Engineer: The target is a MarR-family DNA-binding transcriptional regulator from Alphaproteobacteria. The site spans several strands, their neighboring loops and some helical residues.

Target sequence: MSADDSDKVKEAMHRLFWVVEEVRRQYPRMELGQLAILLSVLAEPGMWARDLTGKVKLKKSALSRNVKALSNLSYLMDEEGNRREGLDLITQIPDALDQRAYLLTPTEKGRDLAERLAALMR

Starting minibinder, 92 residues: MKNFKNKIFKKIFKELLEELAKNGKISPEERKKLKKKFKKLEKKIIKEIGKMTEEEKKKYEKISRYIRILLAPNADPFEIKYYVNLLKELIQ

Predicted structure:
């Protein structure tokens, strides 16, 4: 690796560090798998939930759990039976042309986060 | 082929915009009508998918996603405005 390429790598790592810190500051318990799902949906609004399993290498049950955690499902129950709220960063929308399919879209809160993260990568 | 696909997308988009302008929403009747028209368009595009470049396929996929979002029940006005603007940029 040339010295120029090493400097580009170091610069990329600095920007990535600030992106991770921004997410961690606001969502300290977000898991990396959840962040991967979130970033995928922010990059491609309206992607089908079924296509995400191949992209992020998660089993269907793990994907469903993580999608719910990122969404606004205020009636979800934790392991202790307590109601928990999702992060409200994405939402599931029934596919208008395929009743068995769901699309994943960002919420306004998710889009606001995306803009902050994009600014840190500039 | 570009002219055919663009003409049909523009027609569907125009009808969607007209419904939004009239009522601020897509009525259940108009939603059903637009779904039928879009399904017909999809069948035609699938028959010609082998002639499309990868860029054209990606553009169609985005348009398809956004139309499906707009045709979902109970879309709120902010989401409608957001995706209508994205479609305007794509369909130019």

Analyst: The structures and binding effects we discuss all come from prediction rather than measurement. Each mutant changes the binder, starting from the best design so far, and is compared with that design.

Engineer: What happens with Tyr82 to Gln plus Tyr83 to Asn, in helix 4?

Analyst: Computed binding goes down sharply. Tyr82 rests against target Arg111, while Tyr83 grazes target Pro45, Thr105, Pro106 and Arg111. With both rings replaced by smaller amides, no reliable pose emerges. Lost aromatic surface may be responsible, but neither substitution can be blamed alone. The starting design stays.

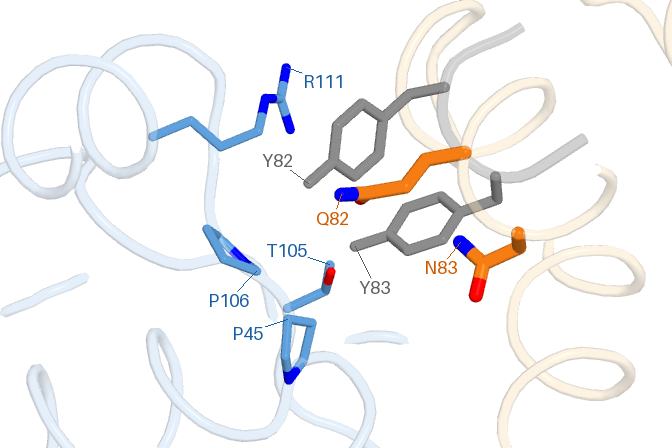
Binder Tyr82 to Gln and Tyr83 to Asn, with old side chains gray, new ones orange, and target Pro45, Thr105, Pro106 and Arg111 blue. The close-ups each come from a single predicted structure, whose polar contacts are dashed; a bond that most other predictions lack is treated as absent in the text.

Engineer: And Phe78 to Asp with Tyr82 to Phe, in the same helix?

Analyst: Computed binding goes up, and both are kept. Phe82 retains the contact with target Arg111 and adds target Pro45 and Pro106, whose nonpolar rings suit a phenyl group. Asp78 trades packing against target Glu108 for a nearby like charge, and binder Glu79 loses its salt bridge to target Arg111. The new packing may outweigh these costs, though neither substitution is isolated.

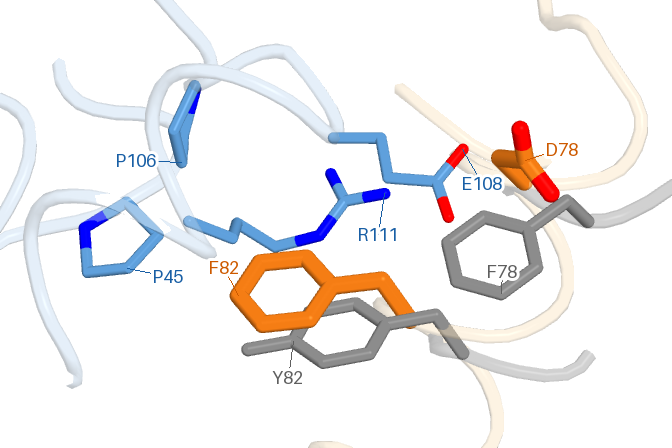
Binder Phe78 to Asp and Tyr82 to Phe, with target Pro45, Pro106, Glu108 and Arg111.

Engineer: What about Ala72 to Ser, in a loop?

Analyst: This raises computed binding and carries forward. Alanine only brushes target Ile93, Pro94 and Ala96, whereas serine hydrogen-bonds to the Pro94 backbone, plausibly anchoring the loop. Binder Arg68 also gains a backbone-to-backbone hydrogen bond with target Ala96, and binder Glu79 settles against target Ile93.

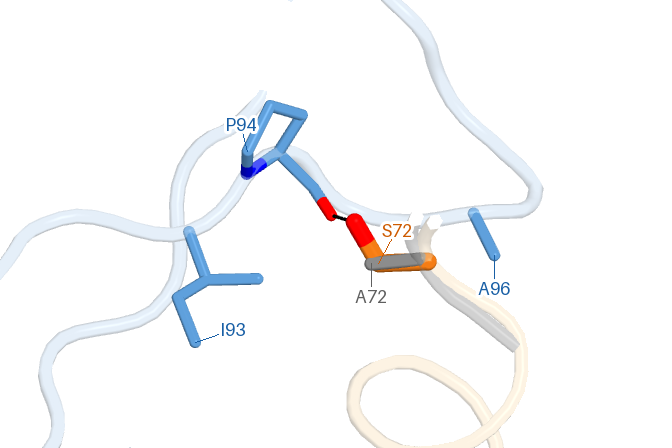
Binder Ala72 to Ser, with target Ile93, Pro94 and Ala96.

Engineer: How does Ile45 to Leu, in helix 2, fare?

Analyst: Computed binding is about the same, so isoleucine stays. Neither side chain touches the target consistently.

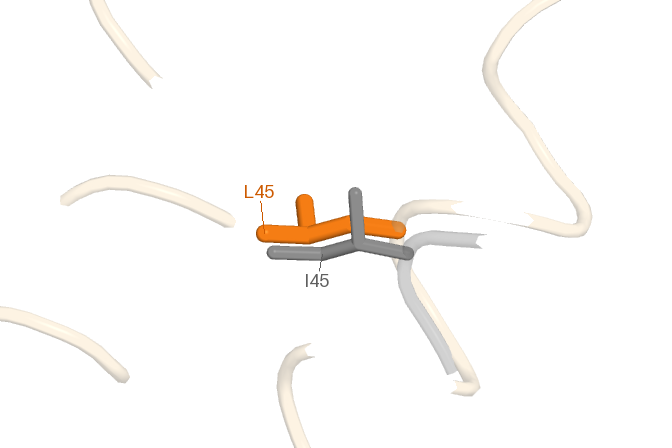
Binder Ile45 to Leu, with no target residue close enough to draw.

Engineer: And Phe82 to Ile?

Analyst: Computed binding falls steeply, so phenylalanine stays. Isoleucine still meets target Arg111 but loses both prolines, suggesting that a shorter, branched side chain cannot span this patch. Binder Arg65 also loses its hydrogen bonds to the target backbone.

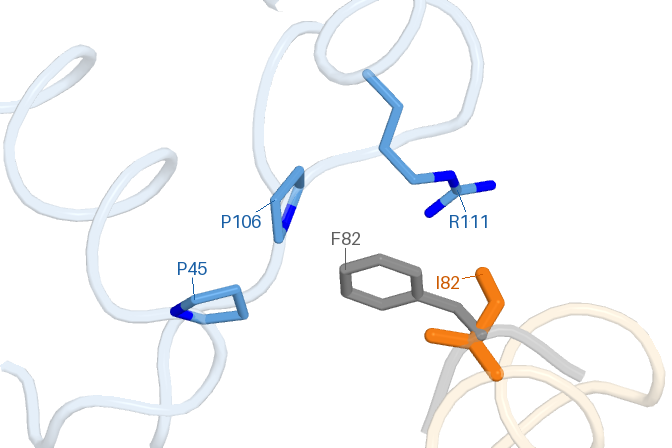
Binder Phe82 to Ile, with target Pro45, Pro106 and Arg111.

Engineer: What does Arg65 to Lys do in helix 3?

Analyst: It sends computed binding far down and is discarded. Arginine forms a salt bridge with target Glu44 and hydrogen-bonds to the backbone of target Pro45 and Gly46. Lysine keeps the packing along target Gly46, Met47 and Trp48 but loses those polar links. Positive charge alone seems insufficient without arginine's broad array of hydrogen-bond donors.

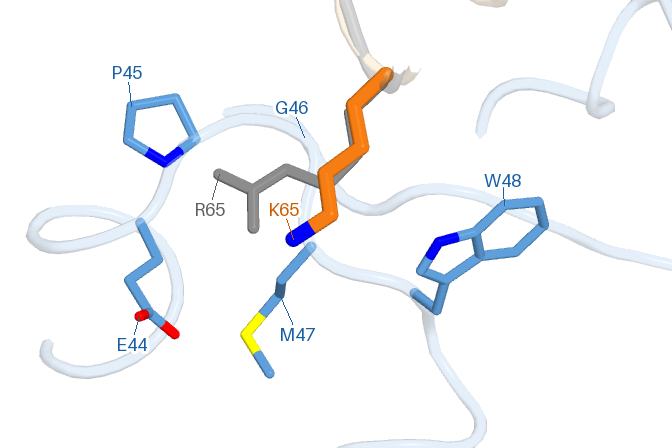
Binder Arg65 to Lys, with target Glu44, Pro45, Gly46, Met47 and Trp48.

Engineer: What about Asp78 to Asn?

Analyst: Computed binding hardly moves, and aspartate stays. Asparagine replaces the like-charge pairing with target Glu108 by a hydrogen bond. That looks favorable, so the contacts don't explain the flat result.

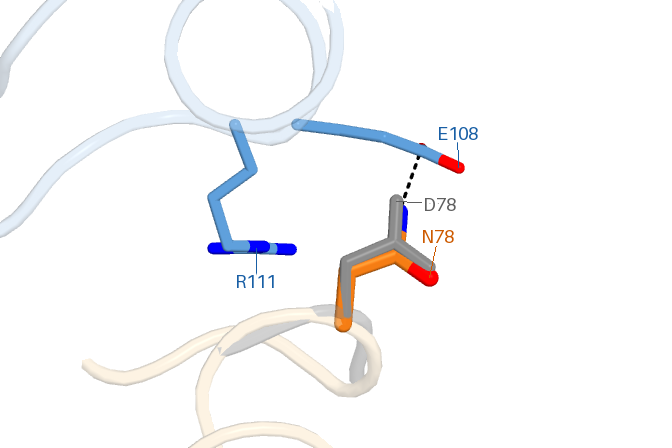
Binder Asp78 to Asn, with target Glu108 and Arg111.

Engineer: And next door, Glu79 to Gln?

Analyst: Computed binding goes up, making this mutant the best design so far. Glutamine preserves the packing against target Ile93 and Thr105 while adding hydrogen bonds to Thr105 and the backbone of target Pro106. Its amide can donate hydrogen bonds, unlike a charged glutamate, which probably helps. Binder Asp78 also gains a salt bridge with target Arg111.

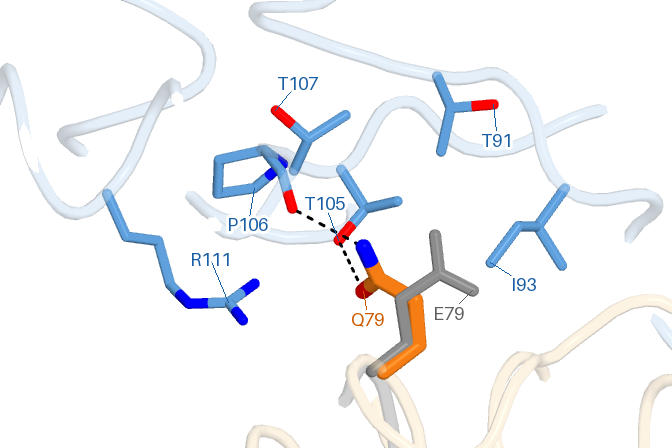
Binder Glu79 to Gln, with target residues including Ile93, Thr105, Pro106 and Arg111.

Engineer: What comes of the loop substitution Asn74 to Glu?

Analyst: Computed binding stays level, and asparagine remains. Both residues lie against target Pro94, and the added charge finds no partner.

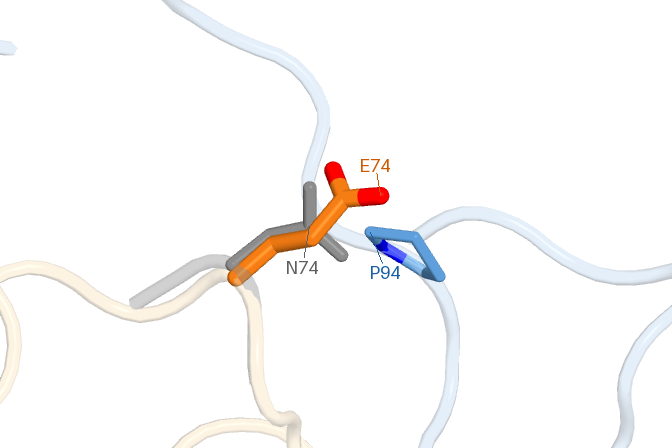
Binder Asn74 to Glu, with target Pro94.

Engineer: How about Phe82 to Val?

Analyst: A large drop in computed binding rules it out. The mutant cannot be placed with confidence, so its contacts are unknown. Valine is presumably too small to replace a ring covering target Pro45, Pro106 and Arg111.

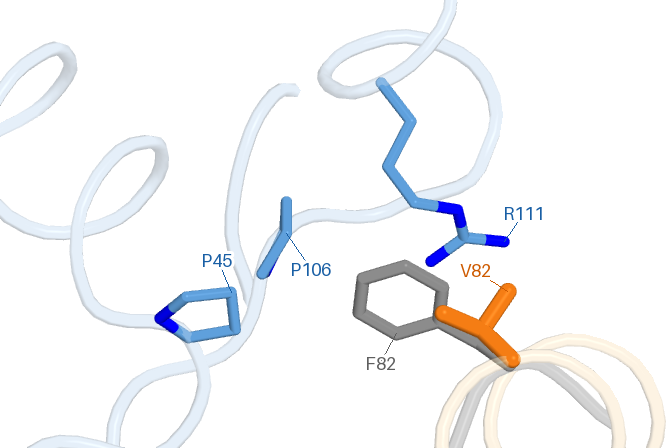
Binder Phe82 to Val, laid onto the earlier design's pose, with target Pro45, Pro106 and Arg111.

Engineer: And Ile46 to Asp in helix 2, together with Tyr83 to His?

Analyst: Computed binding is little changed, and neither is kept. Binder position 46 has no steady contact either way. Histidine retains tyrosine's packing and hydrogen bond with target Thr105 but loses target Pro45 and the bond to the target's Gly46 backbone. Binder Gln79 also lets go of Thr105. Why these losses cost so little is unclear.

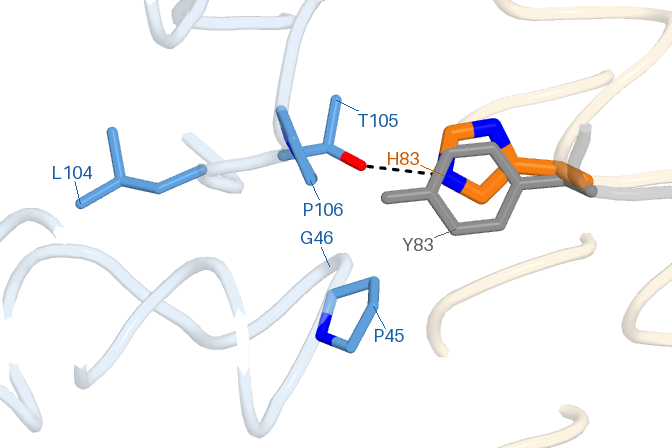
Binder Tyr83 to His, with target residues including Pro45, Gly46 and Thr105.

Engineer: What does Asp78 to Tyr do?

Analyst: It leaves computed binding about the same, so aspartate stays. Tyrosine lies against target Thr107, Glu108 and Arg111, removing both the like-charge pairing and the salt bridge. Binder Phe82 loses target Pro106, among other shifts, so gains and losses may cancel.

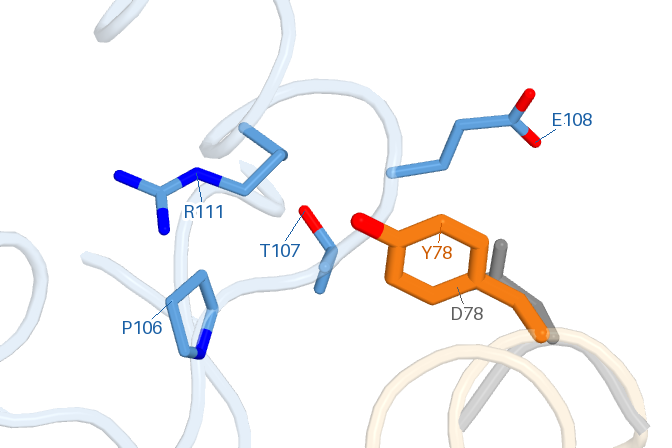
Binder Asp78 to Tyr, with target Pro106, Thr107, Glu108 and Arg111.

Engineer: And Arg68 to Ser, in helix 3?

Analyst: Computed binding goes down heavily, and arginine stays. It lies against target Trp48, Asp95 and Leu97, forms a salt bridge with Asp95, and bonds through its backbone to target Ala96. Serine gives no dependable pose, probably because it lacks both the reach and the charge.

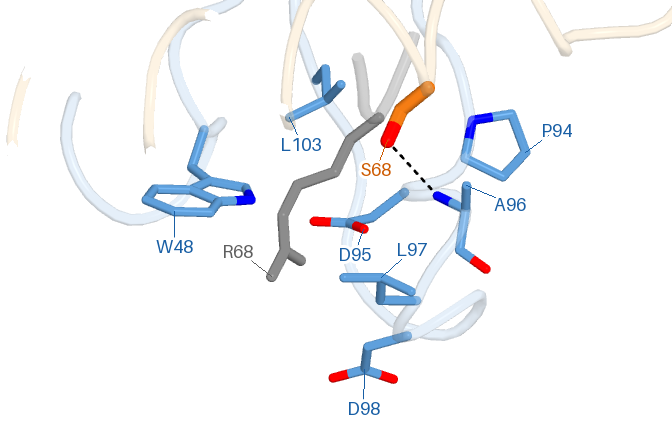
Binder Arg68 to Ser, with target residues including Trp48, Asp95, Ala96 and Leu97.

Engineer: What about Phe82 to Glu?

Analyst: Computed binding drops a long way, so this mutant is set aside. Glutamate gains a salt bridge with target Arg111 but gives up the proline packing. Binder Asp78 loses its own bridge to Arg111, and binder Gln79 loses both hydrogen bonds. A charge pair apparently cannot replace the ring's fit.

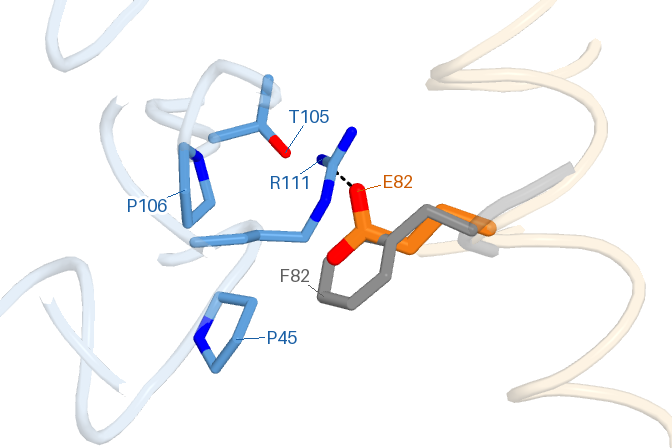
Binder Phe82 to Glu, with target Pro45, Thr105, Pro106 and Arg111.

Engineer: How does Arg68 to Tyr fare?

Analyst: Computed binding is far lower, and arginine remains. No trustworthy pose emerges. Tyrosine offers bulk but cannot form arginine's salt bridge with target Asp95, which may explain the loss.

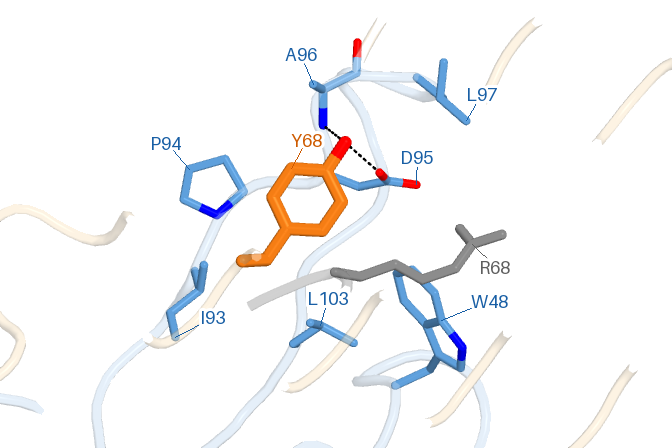
Binder Arg68 to Tyr, with target residues including Trp48, Asp95 and Leu97.

Engineer: And Lys35 to Val, in helix 2?

Analyst: Computed binding holds roughly steady, and lysine stays. Valine keeps the contact with target Leu97 but loses the packing and backbone hydrogen bond at target Ala96, suggesting those add little.

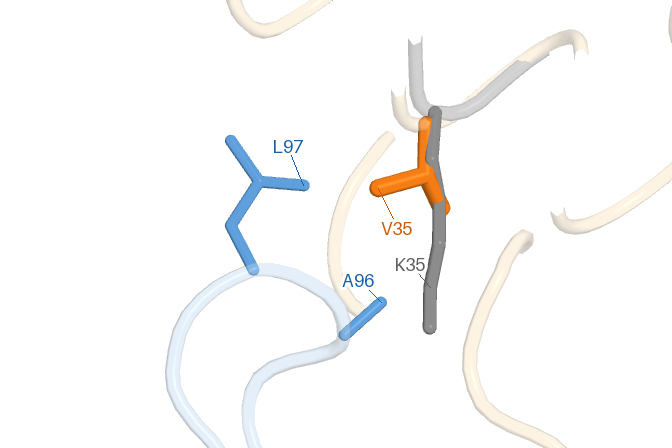
Binder Lys35 to Val, with target Ala96 and Leu97.

Engineer: What about Ile67 to Phe in helix 3, with Asp76 to Thr in a loop?

Analyst: There is no real change in computed binding, and neither is adopted. Neither position contacts the target steadily, before or after. Binder Gln79 loses both hydrogen bonds, a caution against crediting its benefit entirely to them.

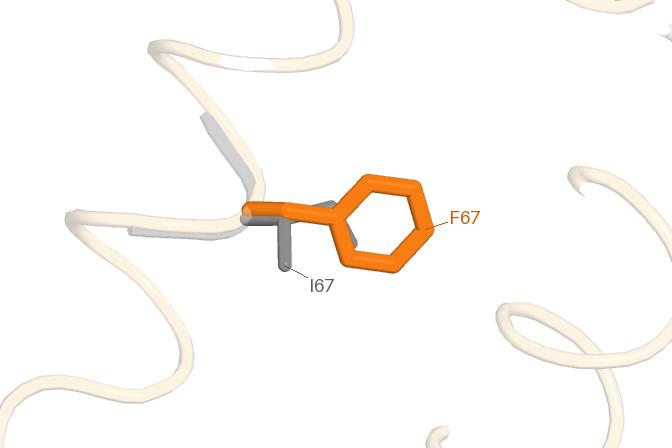
Binder Ile67 to Phe, with no target residue close enough to draw.

Engineer: And Arg68 to Glu?

Analyst: Computed binding goes down sharply, so arginine is retained. The mutant has no reliable placement. Reversing the charge would plausibly turn attraction to target Asp95 into repulsion, while shortening the side chain that meets target Trp48 and Leu97.

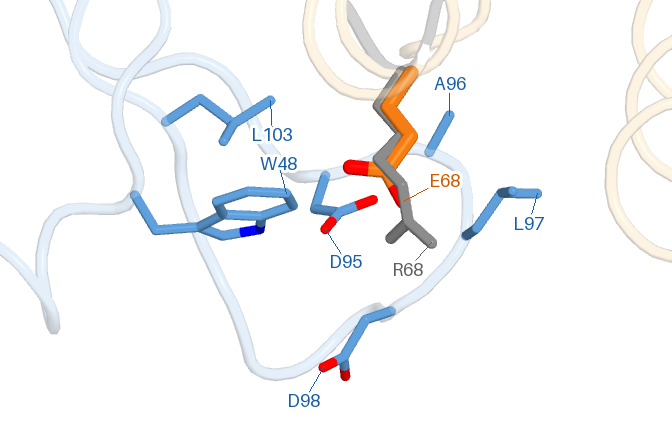
Binder Arg68 to Glu, laid onto the earlier design's pose, with target residues including Trp48, Asp95 and Leu97.

Engineer: Which design is best overall?

Analyst: The one carrying Ala72 to Ser, Phe78 to Asp, Glu79 to Gln and Tyr82 to Phe. Its computed binding is far above the start's, and its interface is confidently predicted.

Final sequence: MKNFKNKIFKKIFKELLEELAKNGKISPEERKKLKKKFKKLEKKIIKEIGKMTEEEKKKYEKISRYIRILLSPNADPDQIKFYVNLLKELIQ

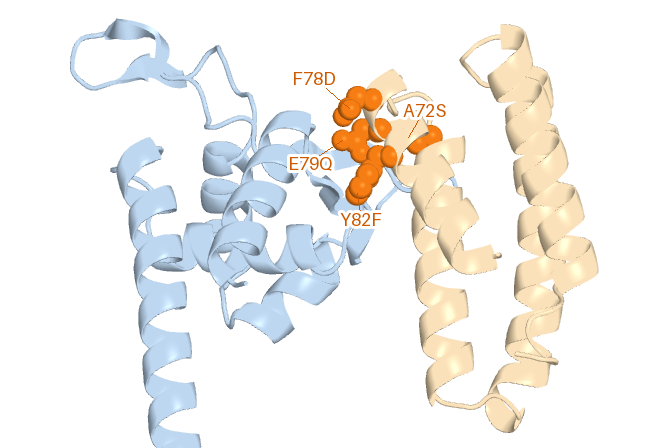
The final complex, with the target pale blue, the binder pale orange and side chains that differ from the start as orange spheres.

Engineer: So what does this target want from a binder?

Analyst: The predictions favor two arginines on binder helix 3: Arg65 for target Glu44 and the adjacent backbone, and Arg68 for target Asp95, both also resting against target Trp48. On helix 4, they favor a phenyl ring at position 82, spanning target Pro45, Pro106 and Arg111. Neutral hydrogen-bond donors suit binder positions 72 and 79, where serine and glutamine reach the target backbone.

Binder position 78 accepts aspartate, asparagine or tyrosine, and the substitutions at 35, 74 and positions away from the interface offer no computed gain. The predictions argue against lysine at 65, against serine, tyrosine or glutamate at 68, and against trading the ring at 82 for a smaller branched or acidic side chain, even one that makes a salt bridge.